# Nanobody design review: GABA receptor-associated protein

The nanobody covers a face of gamma-aminobutyric acid receptor-associated protein (GABARAP) where an exposed strand edge runs between two hydrophobic patches. Helices flank the patches, and lysines, arginines and a few acidic residues line the rim.

Target sequence: MKWLYKEEHPFEKRRQEGEKIRKKYPDRVPVIVEKAAKARIGDLDKKKYLVPSDLTVGQFYFLIRKRIQLRPEDALFFFVNNVIPPTSATMGQLYQDHHEEDFFLYIAYSDESVYGA

Starting nanobody: QVQLVETGGGLVQTGGSLRLSCKASGRTSDLILAGWFRQAPGKERDFVAKIFLRDGITTYADSVKGRFTISRDNASNMVYLLMNNLKPEDTAVYYCAATALPTLDSEEPSDYDYWGQGTQVTVSS

The predicted pose of the binder on its target:
């Protein structure tokens, strides 16, 4: 996926920011959330989030649905490294397993269950 | 649903003090971050202070550091703003705000989901 956050911010700046955030807030994880390129779904006005480590992926999913203002019938899927994460995992576990070298976790969202569709 | 209600505003002389209170009611257990904003006449709504409700970590706007203190009492669902050494430029409507999904900076009004109706603070010379 082509991340707008990475295009707008050089790696060293992202790494410095991510490292600082992890030090300042050890029980929270910094997350970048962006719409998948071809997704037909509402935009988020913000892409950088600071979430509690013990928040589940399912709880985070619900909060993002509210921010996009999705109706109950509207589909929403998350992708981390092109794979749909389990909803029972915590954001802390997802971060530990999938954060990038800049100390951010990157999550794409789409209205379709197949990444890149 | 979360409702926020501010109290404690009023008229105070330069150098004086006020304590603002914000009572949260409804589904408050999901709230992660609370803050205060203010809007002076003819200006945009500006960040004043924020507090993470679980661990109490605070952040202040430069213009109020050392004079204002944000605090919370989770048992009563209260957030406070103690304002000391008030100046005429502190005159504004003060708003309490809260969110269940903090952004990284959390210093813009669009970062907050719930808002109070505001309380007027007027600092006279």
């Amino acid at each position: 996926m082509k991340w707008l956050y990475k295009e707008e911010h050089p790696f060293e700046k992202r790494r410095q920011e991510g490292e600082k955030i992890r030090k300042k807030y050890p029980d929270r994880v910094p997350v970048i959330v962006e719409k998948a390129a071809k997704a037909r779904i509402g935009d988020l006005d913000k892409k950088k989030y600071l979430v509690p480590s013990d928040l589940t992926v399912g709880q985070f999913y619900f909060l993002i649905r509210k921010r996009i203002q999705l109706r109950p019938e509207d589909a929403l899927f998350f992708f981390v490294n092109n794979v749909i994460p389990p909803t029972s995992a915590t954001m802390g576990q997802l971060y530990q397993d999938h954060h990038e070298e800049d100390f951010f976790l990157y999550i794409a969202y789409s209205d379709e269950s197949v990444y890149g569709a | 649903q979360v409702q926020l209600v501010e109290t404690g505003g009023g008229l105070v002389q330069t150098g004086g003090s006020l304590r603002l209170s914000c009572k949260a009611s409804g589904r408050t257990s999901d709230l992660i971050l609370a803050g205060w904003f203010r809007q002076a006449p003819g200006k945009e709504r500006d960040f004043v202070a924020k507090i993470f409700l679980r661990d109490g970590i605070t952040t202040y706007a430069d213009s109020v550091k050392g004079r204002f203190t944000i605090s919370r009492d989770n048992a009563s669902n209260m957030v406070y703003l103690l304002m000391n050494n008030l100046k005429p430029e502190d005159t504004a409507v003060y708003y309490c705000a809260a969110t269940a999904l903090p952004t990284l900076d959390s210093e813009e009004p669009s970062d907050y989901d719930y808002w109070g109706q505001g309380t007027q603070v007027t600092v006279s010379s």

Numbering is sequential along each chain and follows no antibody scheme. The structures and binding effects described here are all inferred by computation, with none observed experimentally.

In the starting design, the binder's CDR3 loop lies along the strand at target Lys48 to Leu50, with binder Leu101 and Leu104 reaching to either side. CDR2 covers target Tyr25 and Arg28, and CDR1 meets target Pro52. Each mutant is made from, and compared with, the baseline, meaning the best design so far.

## Glycine in place of Phe52, valine in place of Leu101

This mutant underperforms severely in silico and cannot be placed reliably on the target. In the baseline, Phe52 of CDR2 rests against target Tyr25, Arg28 and Leu50, while Leu101 of CDR3 sits among target Tyr49, Phe60, Leu63 and Arg67. Both changes remove hydrophobic bulk, so either could be responsible.

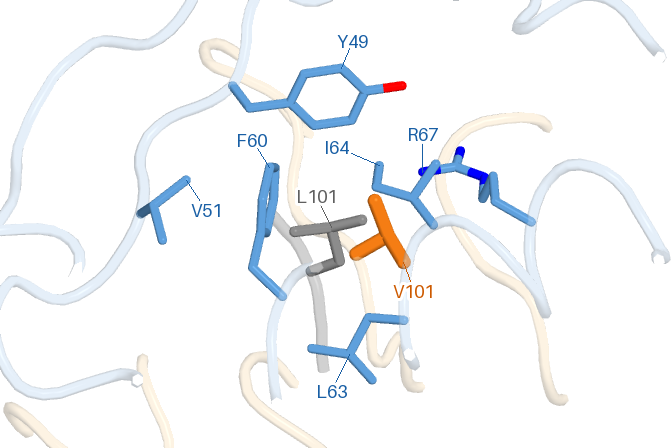
Valine (orange) in place of binder Leu101 (gray), with target residues including Tyr49, Phe60 and Leu63 in blue. The close-ups each come from a single predicted structure, whose polar contacts are dashed; the description keeps to bonds found in a majority of the models.

## Glutamate in place of Asp55, isoleucine in place of Thr99

The pair is predicted to be highly damaging. Asp55 in CDR2 forms a salt bridge with target Arg28, and Thr99 in CDR3 hydrogen-bonds to target Arg67. Glutamate lengthens the acid and isoleucine removes a hydroxyl, but no dependable bound structure emerges to show which matters.

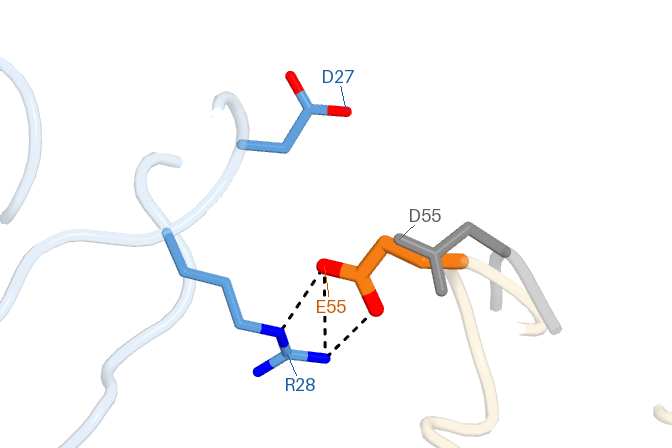
Glutamate in place of binder Asp55, beside target Asp27 and Arg28.

## Tyrosine in place of Ser110

The predicted effect of this CDR3 change is negative. Serine's hydrogen bond to target Lys46 gives way to a ring lying against target Asp45 and Lys46. Binder Asp111 also loses its salt bridge to that lysine, and binder Leu104 its contact with target Leu50, suggesting that the bulk disturbs the loop.

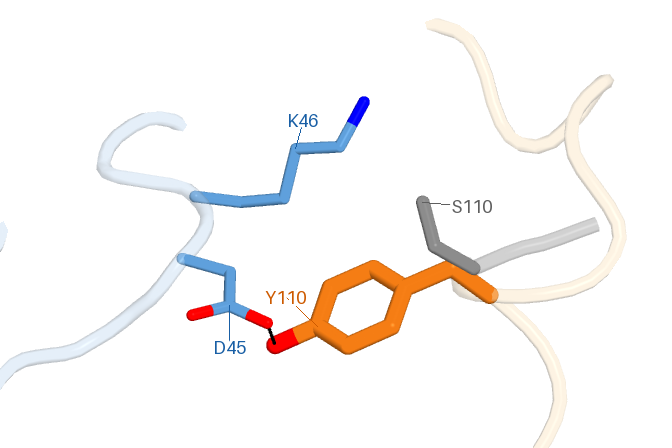
Tyrosine in place of binder Ser110, with target Asp45 and Lys46.

## Glycine in place of Arg54, glutamate in place of Ser110

Together these changes are predicted to destabilize the complex greatly. Binder Glu110 gains a salt bridge to target Lys46 and a backbone hydrogen bond to target Arg67. In CDR2, however, the salt bridge from Arg54 to target Asp54 disappears, and glycine only grazes target Arg28. That loss, or a more flexible loop, may outweigh the gains, though neither change is tested alone.

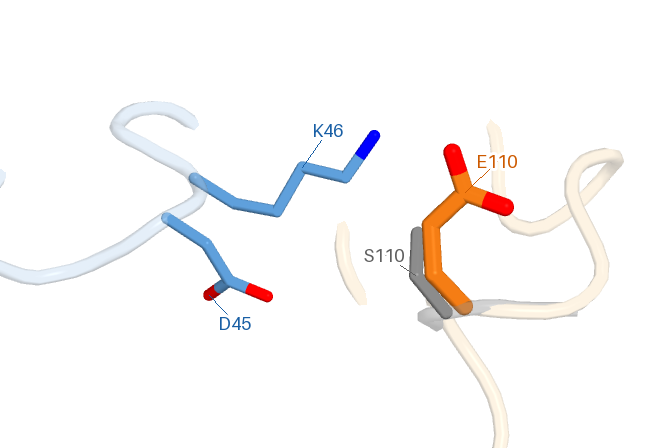
Glutamate in place of binder Ser110, with target Asp45 and Lys46.

## Aspartate in place of Leu101

Aspartate here underperforms by a wide margin in silico, leaving no credible binding arrangement. Leucine occupies the patch around target Tyr49, Phe60 and Leu63. Burying a carboxylate there probably costs too much in lost hydration, even with target Arg67 nearby.

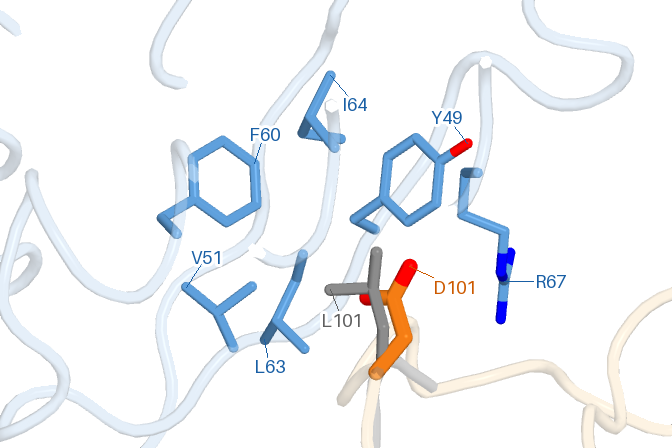
Aspartate in place of binder Leu101, laid onto the earlier design's pose among target Tyr49, Phe60, Leu63 and Arg67.

## Glutamate in place of Ala100

This change is predicted to be advantageous. Alanine in CDR3 only brushes target Leu63, whereas glutamate reaches target Lys66 and forms a salt bridge. The gain likely comes from pairing a little-used position with a charge on the rim. Glu100 joins the baseline.

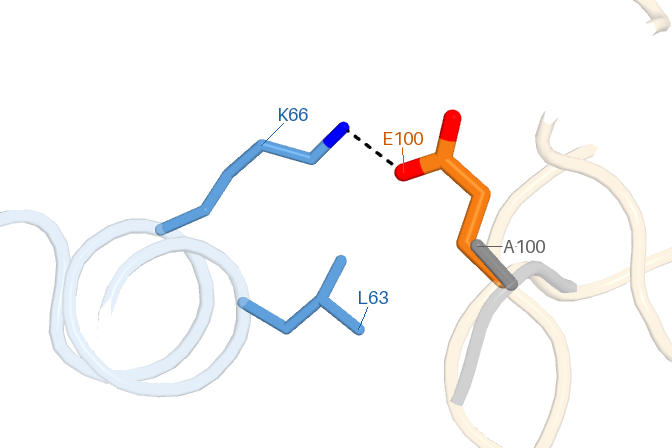
Glutamate in place of binder Ala100, with target Leu63 and Lys66.

## Leucine in place of Ile32, tyrosine in place of Asp55

The predicted effect is strongly negative, and the binder's placement becomes uncertain. Leucine reshapes the CDR1 side chain that meets target Pro52, while tyrosine removes the CDR2 charge paired with target Arg28. The lost salt bridge is a plausible cause, but the two effects cannot be separated.

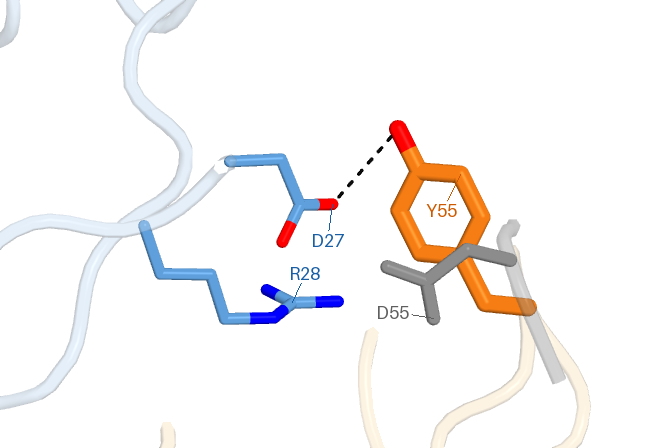
Tyrosine in place of binder Asp55, beside target Asp27 and Arg28.

## Tryptophan in place of Asp111

Tryptophan is predicted to be severely damaging, and no trustworthy complex results. In the baseline, this CDR3 aspartate pairs with target Lys46. A large neutral ring cannot make that salt bridge and may also crowd its neighbours.

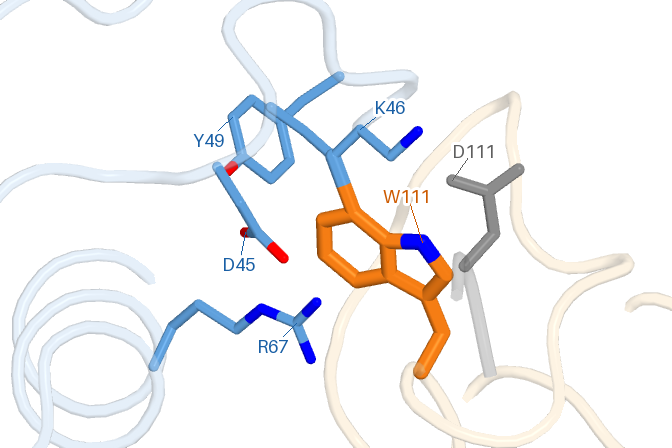
Tryptophan in place of binder Asp111, with target Asp45, Lys46, Tyr49 and Arg67.

## Threonine in place of Ser110

Threonine is predicted to be tolerated, performing about as well as the baseline. It keeps the hydrogen bond to target Lys46, consistent with a small hydroxyl side chain suiting this spot. The baseline retains serine.

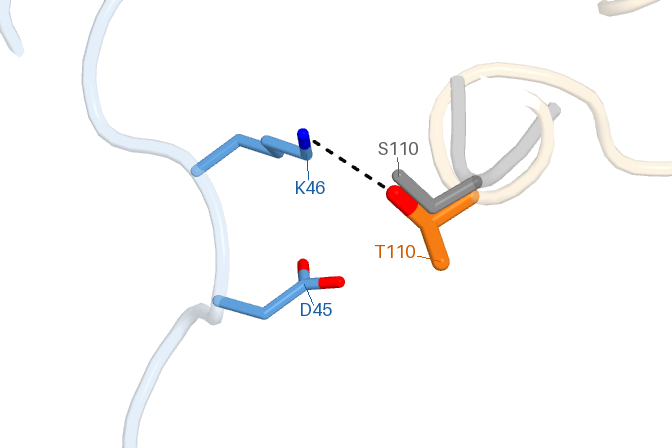
Threonine in place of binder Ser110, with target Asp45 and Lys46.

## Asparagine in place of Asp111

This mutant underperforms in silico. The salt bridge to target Lys46 is lost, leaving only glancing contact with that lysine and target Arg67. Because asparagine is nearly the size of aspartate, the result points to the charge as the useful feature.

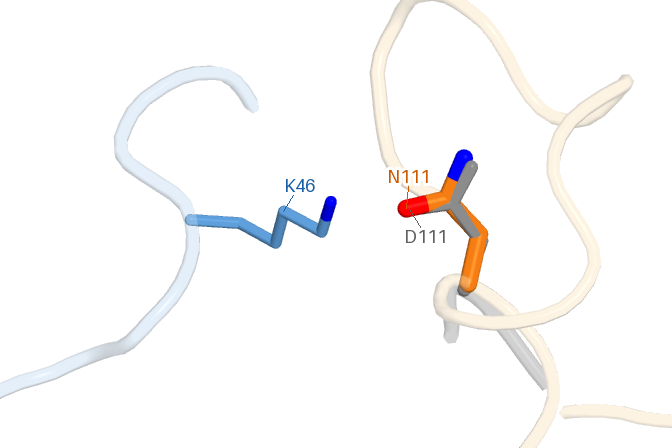
Asparagine in place of binder Asp111, beside target Lys46.

## Glutamate in place of Asp55, valine in place of Thr59

These CDR2 changes are predicted to destabilize the complex. Binder Glu55 keeps the salt bridge to target Arg28 and no longer sits near the like charge of target Asp27. Valine, like threonine, only skims target Lys24 and Tyr25. The contacts do not explain the decline.

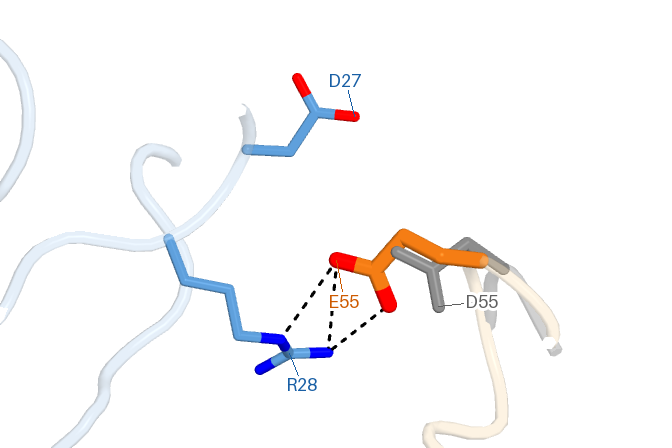
Glutamate in place of binder Asp55, with target Asp27 and Arg28.

## Tryptophan in place of Phe52

The tryptophan mutant outperforms the baseline in silico. Its ring lies against the same target residues as phenylalanine does: Tyr25, Arg28 and Leu50. The broader indole may cover them more fully and offer the arginine a better aromatic face. Trp52 is carried forward alongside Glu100.

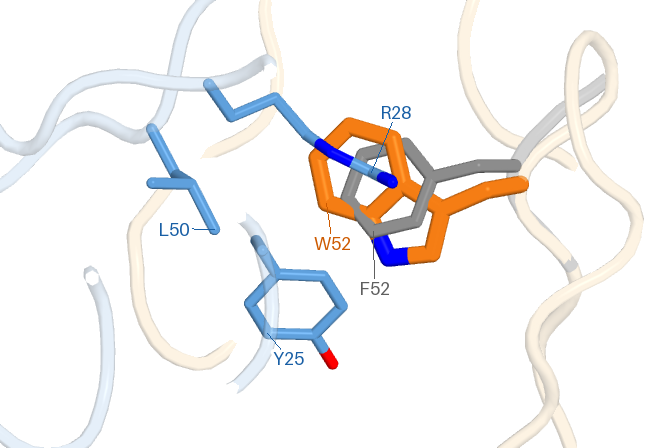
Tryptophan in place of binder Phe52, with target Tyr25, Arg28 and Leu50.

## Valine in place of Pro102

Valine has a negative predicted effect. The main-chain hydrogen bond between this CDR3 position and target Leu50 survives, so the contacts offer no explanation. Proline's ring may help hold the loop in a shape that matches the strand.

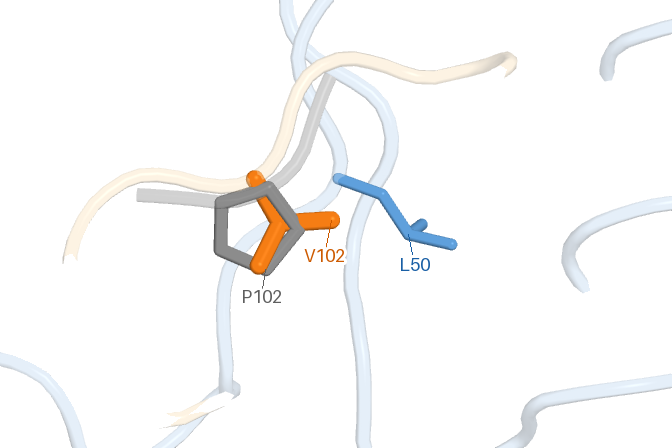
Valine in place of binder Pro102, beside target Leu50.

## Tyrosine in place of Leu104

This change is predicted to be damaging. In the baseline, leucine nestles among target Glu17, Ile21, Lys48, Leu50 and Phe104. Tyrosine keeps the main-chain bond to target Lys48, reaches target Pro30 and hydrogen-bonds to the backbone of target Glu17, but loses contact with target Leu50. The longer, flatter side chain seems to fit this pocket less well despite its added bond.

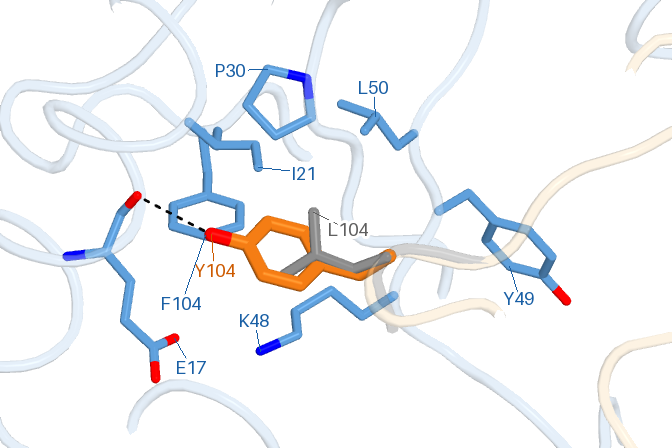
Tyrosine in place of binder Leu104, with target residues including Glu17, Ile21, Pro30, Leu50 and Phe104.

## Asparagine in place of Tyr114

The predicted effect is roughly neutral. This CDR3 position gives up its hydrogen bond to target Lys66. Target Arg67 loses its polar links to binder Thr99, Leu101 and Asp113, but gains a backbone hydrogen bond with binder Ser110. This part of the rim appears able to rearrange at little cost. Tyr114 stays in the baseline.

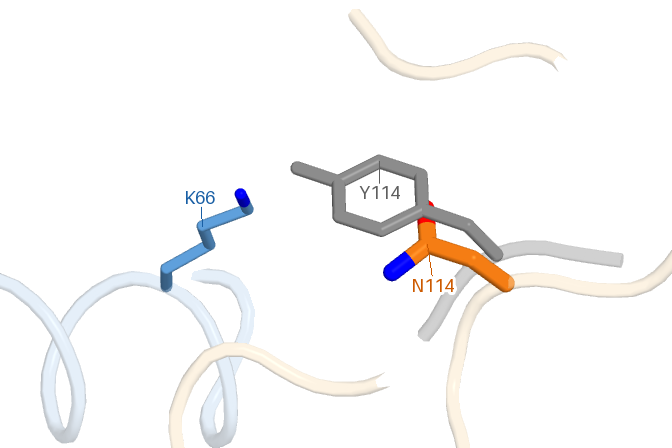
Asparagine in place of binder Tyr114, with target Lys66.

## Tyrosine in place of Leu101

Tyrosine is predicted to destabilize the complex drastically, and the binder finds no convincing position. Its ring and hydroxyl are probably too large or too polar for leucine's place among target Tyr49, Phe60 and Leu63. Taken with the aspartate mutant, this suggests a pocket selective for both shape and hydrophobicity.

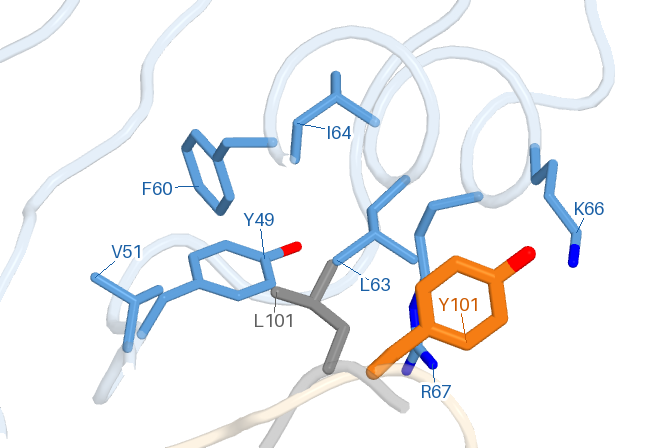
Tyrosine in place of binder Leu101, with target residues including Tyr49, Phe60, Leu63 and Arg67.

## Tryptophan in place of Arg54, proline in place of Thr103

In silico, this mutant underperforms heavily, with no reliable bound geometry. Tryptophan cannot keep the CDR2 salt bridge to target Asp54. Proline replaces a threonine lying against target Lys46 and Tyr49, and could distort the strand-pairing stretch of CDR3. Either change might account for the result.

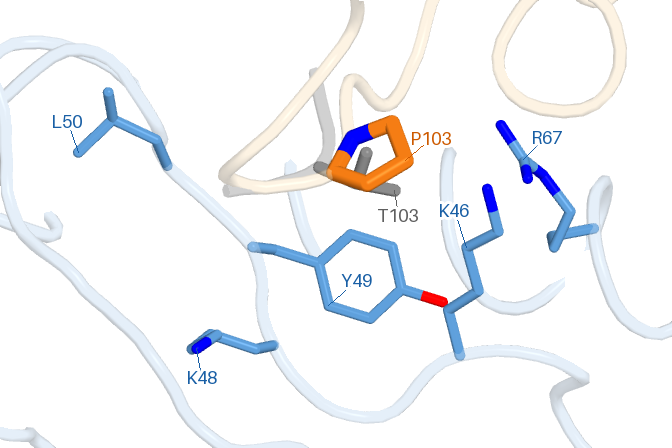
Proline in place of binder Thr103, with target Lys46, Lys48, Tyr49, Leu50 and Arg67.

## Methionine in place of Ile32, serine in place of Asp105

The combination is predicted to stabilize the complex. Methionine keeps the CDR1 contact with target Pro52. In CDR3, serine removes an acid from beside target Glu17 and makes no lasting contact itself. Meanwhile, binder Thr99 and Leu101 lose their hydrogen bonds to target Arg67, and binder Glu100 no longer leans on target Leu63. Reduced repulsion, a better fit by the flexible methionine, or both could explain the gain. Both changes are kept.

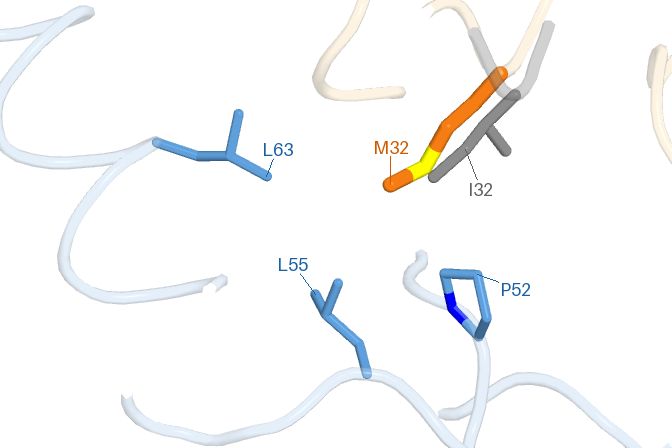
Methionine in place of binder Ile32, with target Pro52, Leu55 and Leu63.

## The design with Met32, Trp52, Glu100 and Ser105

The best design carries these four changes and far outperforms the starting nanobody in silico. Its interface is predicted with confidence.

Final sequence: QVQLVETGGGLVQTGGSLRLSCKASGRTSDLMLAGWFRQAPGKERDFVAKIWLRDGITTYADSVKGRFTISRDNASNMVYLLMNNLKPEDTAVYYCAATELPTLSSEEPSDYDYWGQGTQVTVSS

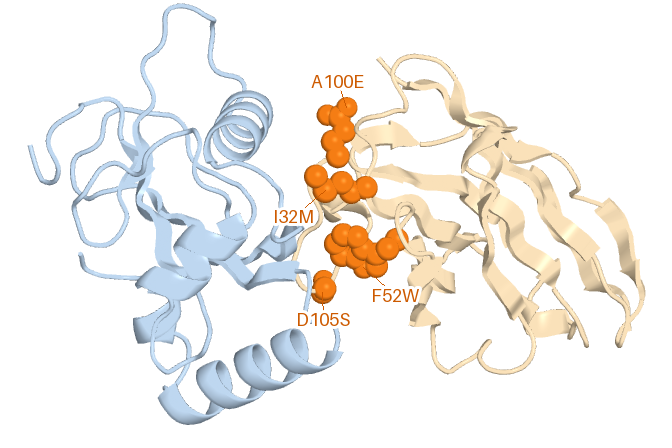
The whole final complex, with the target pale blue, the binder pale orange and the side chains that differ from the start as orange spheres.

## What this target wants from a binder

The predictions favor a CDR3 that pairs its backbone with target Lys48 and Leu50 and sets a leucine into each neighbouring pocket. Binder Leu101 looks especially demanding, Leu104 is preferred over tyrosine, and Pro102 over valine. In CDR2, they favor a broad aromatic ring at position 52 against target Tyr25, Arg28 and Leu50.

Around the rim, they favor complementary charge: acids at binder positions 100 and 111 for target Lys66 and Lys46, with a small hydroxyl side chain at binder position 110. Binder Met32 and Ser105 are supported only as a pair. Binder Arg54 and Asp55 seem worth keeping, although each is only ever changed alongside another residue, while binder Tyr114 and individual hydrogen bonds to target Arg67 appear dispensable.

On the binder, the predictions argue against an acid or a bulky ring at position 101, tyrosine at 104 or 110, and any loss of the negative charge at 111.